# Nanobody mutations against a Bacteroidota VapC family toxin

The target is a type II toxin-antitoxin system VapC family toxin from Bacteroidota.

Target sequence: MNKKYILDTCIMLHIVRDSDVWKCVDLEFKPFTDPNEAFLAFVSVGEVLSLAKQLRWKEKKIRRLEEAINKLTILEMTRETISHYVEIDFYSQGKSEDQPLPPGMTARNMSKNDLWIAATAVEVNAEIITTDKDFSHLDKVFCKVHYVDIKNLPK

Starting nanobody, numbered sequentially along the chain: QVQLQESGGGLVQAGGSLRLSCAASGSTFGIYSMGWYRQAPGKEREFVATIIISGSTNYADSVKGRFTISRDNAKNTVYLQMNSLKPEDTAVYYCAVEEEPDDDDVPGEIYWGQGTQVTVSS

Computed backbone of the complex, before any changes:
């Protein structure tokens, strides 16, 4: 069964570091294995390159980042992406009458980059893989969200 | 060598709030992770919260919903906002900072603060 996954910026850091988090994600979801498709939002490219510079990554880690990016489809923003962004932000703030937040969830201000990642995922019908709970209110409402709990990795 | 300056501890009544700060200086490499651990008398040091450079956070179950970790990458400073404090939160709180290693084959160095006492009276 072919799946479409969008990876958030934190997962990209784990890929380059070859962390246990990445090893678990790779084993469970196999995002780079046919027929699955792995995506990265355009804003995430900027984020990860900025973090690579801040972390002072040298040639080996930069090469590993380039290899990971080459396996991903980079998704640019479109006018359709903007429409999803607006709807997700309105919903996330608890302002949508048509799509109220699930019981027990609180309204939130998603970061701007997370809004773009989510909007991109909805546009292409991709499932989000993230270590960030800031996407959790979107699960089963706008798209499927796979939260990876780094404290409780499966063995 | 990384040097850590901790502040913000003290004595507070149950239900009150404190904000811890830890500023890192002298890093040769980037700082990947910043966080807090705590140790109560006669107990082992336990994880409280971490935040990595991307802003992704993790919390111990005992503090979720009450504590908020944040970092300012421009200042290399991590903060722990502690609300709804309980007597069982009484401990020495240690700042922990992980540098990103220059070489992939070398584990990152973890630096520890001197510790800041937090005392929550009933």
């Amino acid at each position: 069964m072919n799946k479409k996954y969008i990876l958030d910026t934190c997962i990209m850091l784990h890929i380059v570091r070859d962390s246990d988090v990445w090893k678990c994600v790779d084993l469970e979801f196999k995002p780079f294995t046919d027929p699955n498709e792995a995506f990265l939002a355009f804003v995430s490219v900027g984020e990860v390159l900025s973090l690579a510079k801040q972390l002072r990554w040298k040639e080996k880690k930069i090469r590993r980042l380039e290899e990971a990016i080459n396996k991903l489809t980079i998704l640019e923003m479109t006018r359709e992406t903007i429409s999803h962004y607006v709807e997700i932000d309105f919903y996330s703030q608890g302002k949508s009458e048509d799509q109220p937040l699930p019981p027990g969830m609180t309204a939130r201000n998603m970061s701007k980059n997370d809004l773009w990642i989510a909007a991109t995922a909805v546009e292409v019908n991709a499932e989000i893989i993230t270590t960030d709970k800031d996407f959790s209110h979107l699960d089963k409402v706008f798209c499927k969200v796979h939260y990876v709990d780094i404290k409780n990795l499966p063995k | 060598q990384v040097q850590l300056q901790e502040s913000g501890g003290g004595l507070v009544q149950a239900g009150g709030s404190l904000r811890l700060s830890c500023a890192a200086s002298g890093s040769t490499f980037g700082i990947y992770s910043m966080g807090w651990y705590r140790q109560a008398p006669g107990k082992e040091r336990e994880f409280v919260a971490t935040i990595i450079i991307s802003g992704s956070t993790n919390y111990a179950d005992s503090v979720k919903g009450r504590f908020t970790i944040s970092r300012d990458n421009a200042k290399n400073t991590v903060y722990l906002q502690m609300n709804s404090l309980k007597p069982e939160d009484t401990a020495v709180y240690y700042c922990a900072v992980e540098e990103e290693p220059d070489d992939d084959d070398v584990p990152g160095e973890i630096y520890w603060g001197q510790g800041t006492q937090v005392t929550v009276s009933s």

All structures and binding effects described here are computed, and none has been measured.

## p.Gly30Ile and p.Ile31Val

Computed binding goes down with this CDR1 pair, so the starting design stays. Binder Gly30 only grazes target Gln54, Leu55 and Arg56, whereas Ile30 rests against the last two. Val31 loses the faint contact of Ile31 with target Leu55.

The nanobody shifts, gaining some polar contacts but losing CDR2 contacts with target Leu51, Ile150 and Lys151. That displacement may be the cost, although neither mutation is tested alone.

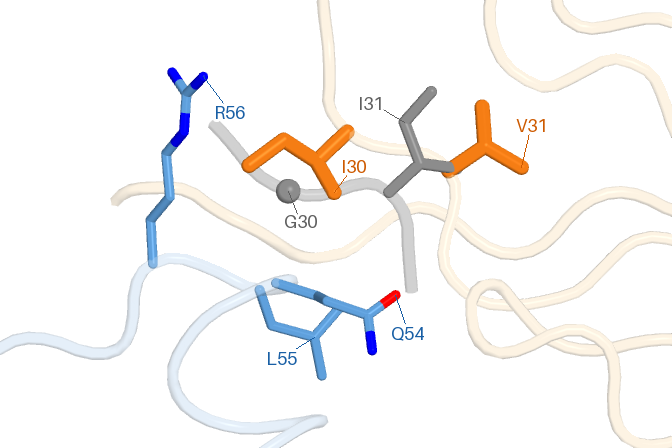
p.Gly30Ile and p.Ile31Val near target Gln54, Leu55 and Arg56, with old side chains gray, new ones orange and target residues blue. These views use one predicted model apiece and draw its polar contacts as dashes; the text follows the consensus of the predictions, so the two can differ.

## p.Tyr32Trp

This mutation is predicted to improve binding and is carried forward. In CDR1, Tyr32 lies against target Arg17 and Leu55. Trp32 keeps both contacts and also reaches Leu13 and His14 on a target helix. The larger indole ring probably covers more of this partly nonpolar surface.

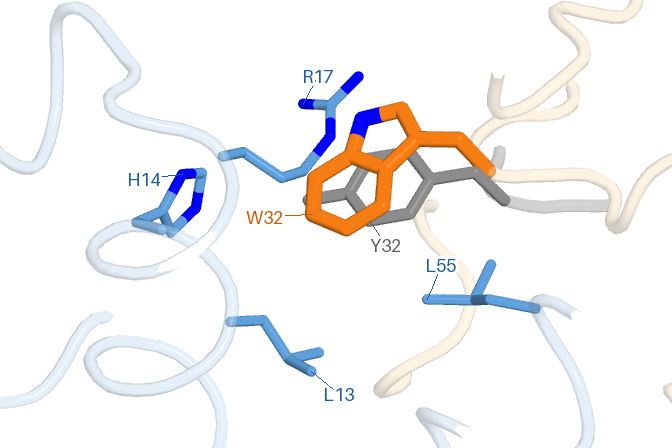
p.Tyr32Trp with target Leu13, His14, Arg17 and Leu55.

## p.Ser56Asn

The mutant scores about level with the best design so far and is not kept. Ser56 in CDR2 hydrogen-bonds to target Thr131. Asparagine preserves that bond and adds contact with target Cys10, to no evident benefit.

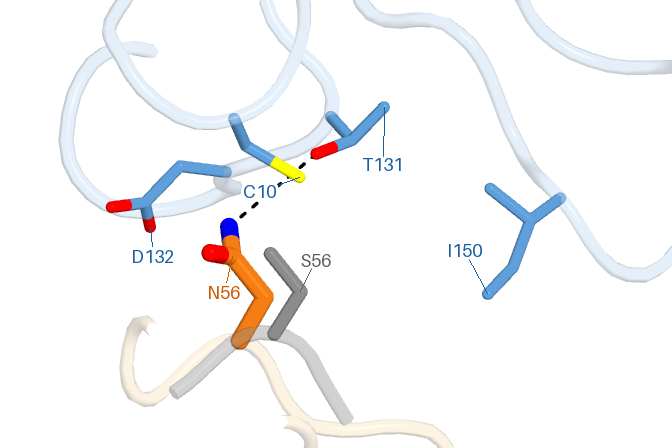
p.Ser56Asn with target Cys10, Thr131, Asp132 and Ile150.

## p.Ser56Val

Computed binding again barely moves, and Ser56 remains. Valine gives up the hydrogen bond to target Thr131 and sits against Cys10 and Asp132, while binder Ile53 picks up target Gln54. Either the bond contributes little or the added packing makes up for it.

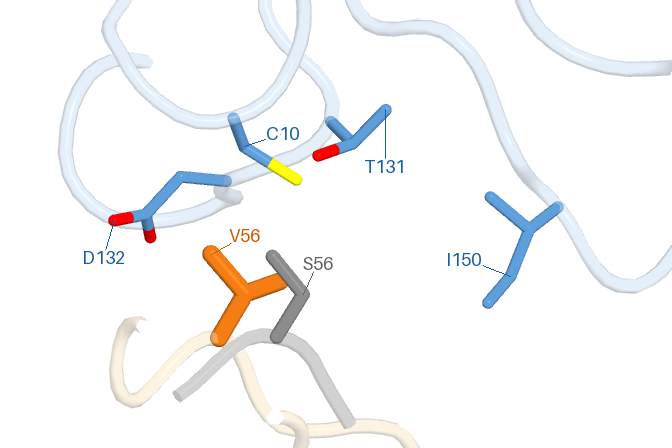
p.Ser56Val beside target Cys10, Thr131, Asp132 and Ile150.

## p.Gly30Glu

This mutation is computed to be roughly neutral, so glycine stays. Glu30 turns a glancing contact into packing against target Leu55 and Arg56, with a salt bridge to the arginine. Other contacts appear, but binder Ser56 and Asn58 lose theirs with target Thr131 and Lys151, respectively. The gains and losses may cancel.

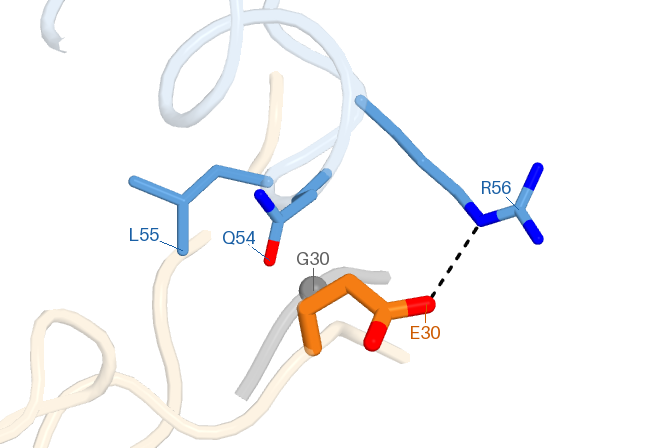
p.Gly30Glu with target Gln54, Leu55 and Arg56.

## p.Glu100Asp

Predicted binding is essentially unchanged, and Glu100 is retained. This CDR3 glutamate forms salt bridges with target Arg17 and Lys61, hydrogen-bonds to Trp57, and lies against Leu55 and Trp57. The shorter aspartate loses that packing but keeps the polar interactions, which suggests that the carboxylate matters more than the length.

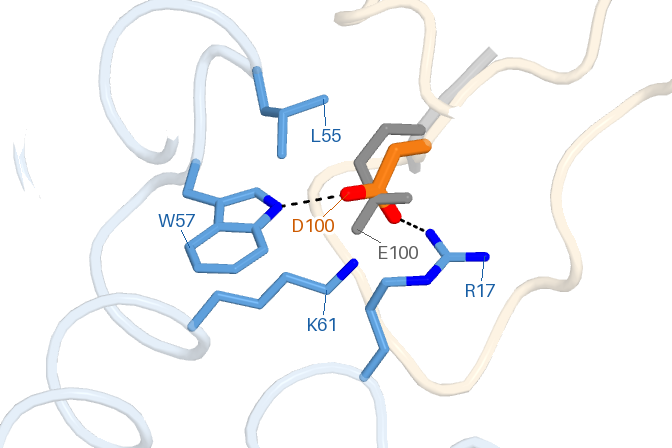
p.Glu100Asp among target Arg17, Leu55, Trp57 and Lys61.

## p.Asp102Leu

The mutant scores far below the best design so far and is dropped. Asp102 in CDR3 rests against target Lys58; with leucine, the nanobody cannot be placed reliably. Losing an acid beside a lysine, or altering the loop's shape, could be responsible, but there are no dependable new contacts to examine.

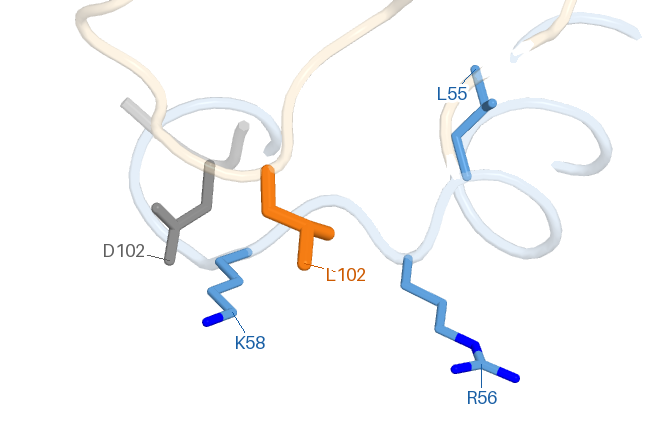
p.Asp102Leu near target Leu55, Arg56 and Lys58.

## p.Tyr59Glu and p.Asp104Phe

Computed binding goes up, and both mutations join Trp32 in the best design so far. In CDR2, Tyr59 only brushes target Lys151, whereas Glu59 makes a backbone hydrogen bond to it and a salt bridge with target Lys133. In CDR3, Phe104 packs against target Lys60, Lys61 and Arg64, which Asp104 scarcely reaches. Binder Asp105 also gains a backbone hydrogen bond with target Arg17 and a salt bridge with Lys23.

Basic side chains offer charged tips to an acid and hydrocarbon stems to a ring, so either mutation could help. Their contributions cannot be separated.

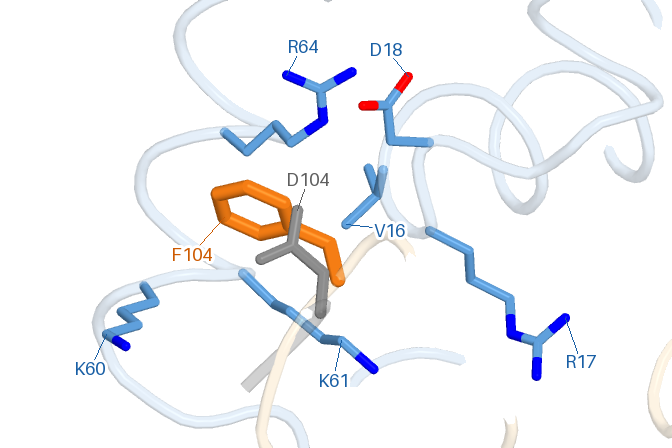
p.Asp104Phe with target Val16, Arg17, Asp18, Lys60, Lys61 and Arg64.

## p.Trp32Val

This mutation is predicted to impair binding severely, so Trp32 stays. Tryptophan spans target Leu13, His14, Arg17 and Leu55, while the valine mutant has no trustworthy bound arrangement. With tyrosine also scoring below tryptophan, the site appears to reward a broad aromatic surface.

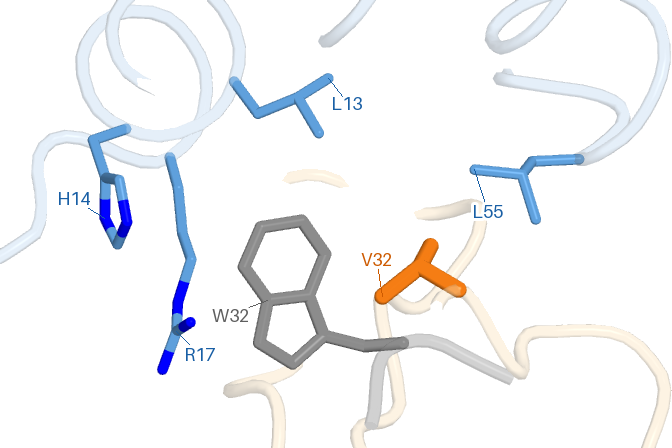
p.Trp32Val with target Leu13, His14, Arg17 and Leu55.

## p.Ile53Phe and p.Asn58Asp

The CDR2 pair is computed to be unfavorable and is set aside. Phe53 keeps the isoleucine's contacts with target Leu51 and Leu55 and adds Gln54. Asn58 lies against target Ile150 and Lys151; Asp58 keeps Ile150 and forms salt bridges with Lys133 and Lys151, but comes close to the like charge of target Asp149.

Elsewhere, CDR3 gains contacts with target Lys58, but binder Trp32 loses target His14 and Leu55, and binder Asp103 loses its bridge to Lys60. These losses and the repulsion may outweigh the new salt bridges, though neither mutation can be singled out.

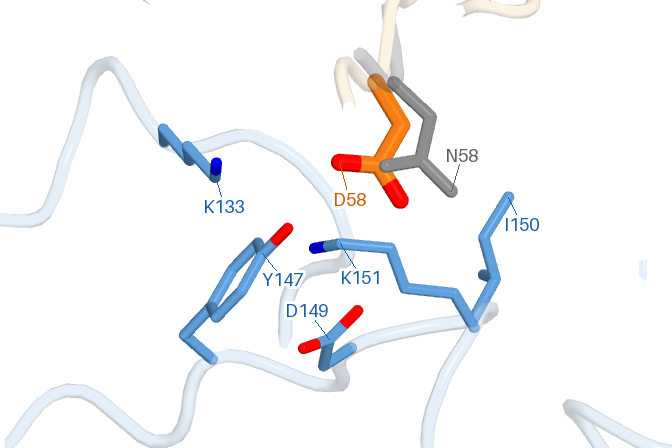
p.Asn58Asp with target Lys133, Tyr147, Asp149, Ile150 and Lys151.

## p.Asp103Leu and p.Phe104Glu

Computed binding goes down sharply, and neither mutation is kept. Binder Asp103 has a salt bridge with target Lys60 and a backbone hydrogen bond to Lys61, and Phe104 leans on both lysines and Arg64. The mutant yields no reliable complex. It still has one acid and one hydrophobic residue here, so their placement or shape seems to matter beyond net charge.

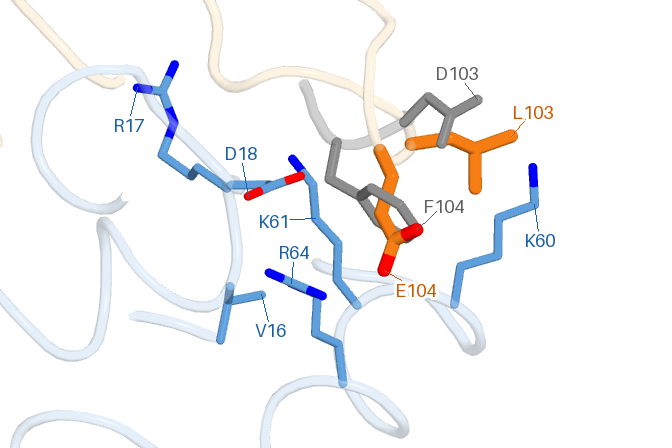
p.Asp103Leu and p.Phe104Glu laid onto the earlier design's pose, with target Val16, Arg17, Asp18, Lys60, Lys61 and Arg64.

## p.Phe29Asn

The mutant scores above the best design so far and replaces it. Phe29 in CDR1 hardly meets target Arg56, whereas Asn29 hydrogen-bonds to target Lys58. Neighbouring binder Gly30 gains a backbone-to-backbone hydrogen bond with target Leu55. A small polar side chain may let the loop settle more closely than the little-used ring does.

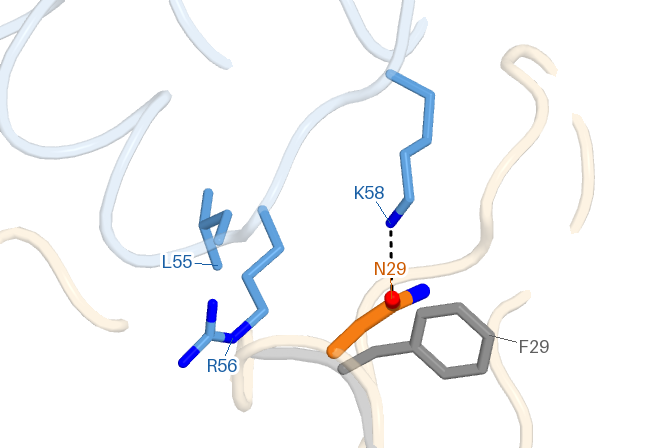
p.Phe29Asn near target Leu55, Arg56 and Lys58.

## p.Glu100Asp and p.Phe104Asp

Together these mutations are predicted to impair binding, and they are discarded. Asp100 keeps the polar bonds to target Arg17, Trp57 and Lys61, but packs against Arg17 in place of Leu55 and Trp57. Phe104, now resting on target Arg17, Asp18 and Arg64, gives way to an aspartate with just a salt bridge to Arg64. Binder Asn29 loses its hydrogen bond to target Lys58, and nearby CDR3 contacts rearrange.

Since p.Glu100Asp alone is neutral in an earlier design, losing the ring is the likelier cause, but a joint effect remains possible.

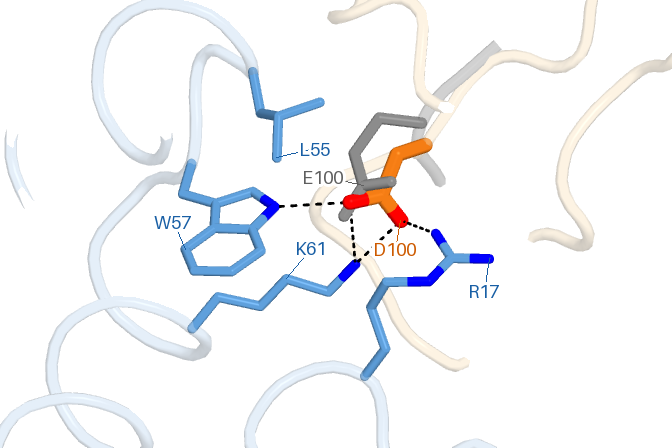
p.Glu100Asp in the double mutant, with target Arg17, Leu55, Trp57 and Lys61.

## p.Asp103Tyr

This mutation is computed to be strongly unfavorable, and Asp103 stays. Aspartate provides the salt bridge to target Lys60 and a backbone hydrogen bond to Lys61; with tyrosine, no convincing placement emerges. Both mutants that remove this acid fare very poorly, consistent with a need for its charge or small size.

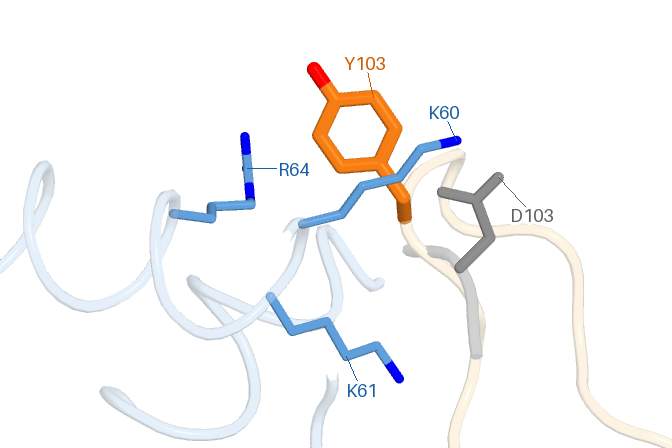
p.Asp103Tyr laid onto the earlier design's pose, with target Lys60, Lys61 and Arg64.

## p.Glu100Arg

The mutant scores far below the best design so far and is rejected. Glu100 bridges target Arg17 and Lys61, and with arginine the bound position becomes uncertain. A positive charge between two basic residues is probably repelled, which fits the tolerance of aspartate alone here.

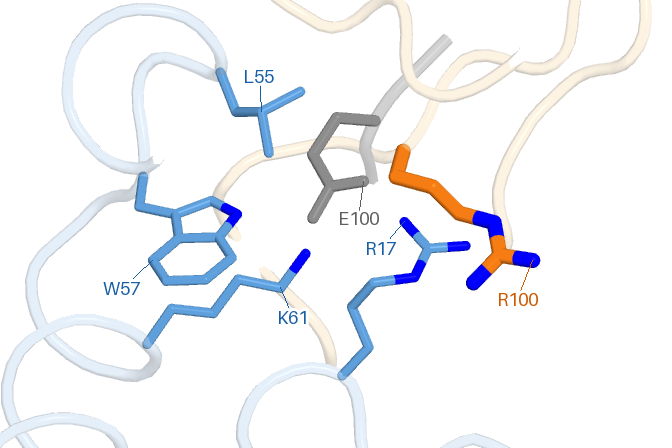
p.Glu100Arg laid onto the earlier design's pose, with target Arg17, Leu55, Trp57 and Lys61.

## The final design and what the predictions favor

The best design overall carries p.Phe29Asn, p.Tyr32Trp, p.Tyr59Glu and p.Asp104Phe. Its computed binding is far above that of the start, and its interface is predicted with confidence.

Final sequence: QVQLQESGGGLVQAGGSLRLSCAASGSTNGIWSMGWYRQAPGKEREFVATIIISGSTNEADSVKGRFTISRDNAKNTVYLQMNSLKPEDTAVYYCAVEEEPDDFDVPGEIYWGQGTQVTVSS

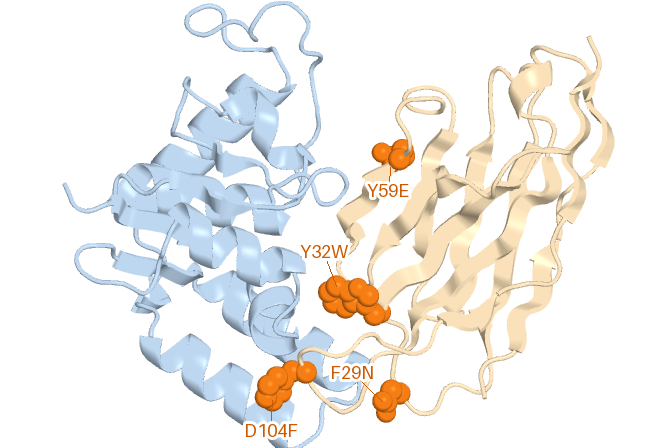
The final complex, with the target pale blue, the binder pale orange and side chains that differ from the start as orange spheres.

The predictions favor an acidic CDR3 facing the target's basic surface. Binder Glu98 and Glu100 pair with target Arg17, Glu100 also with Lys61, Asp102 with Lys58, Asp103 with Lys60, and Asp105 with Lys23. Alongside these charges, they favor tryptophan at binder position 32, over target Leu13, His14, Arg17 and Leu55, and a small hydrogen-bonding residue at 29. An acid at binder position 59, facing target Lys133, and a ring at 104 are supported as a pair. Position 56 accepts serine, asparagine or valine.

The predictions argue against a positive charge at binder position 100, hydrophobic or aromatic replacements for the acids at 102 and 103, and a small side chain at 32. The combinations of Ile30 with Val31 and Phe53 with Asp58 are also disfavored. An added salt bridge is best judged together with the contacts lost elsewhere, since it does not by itself ensure better computed binding.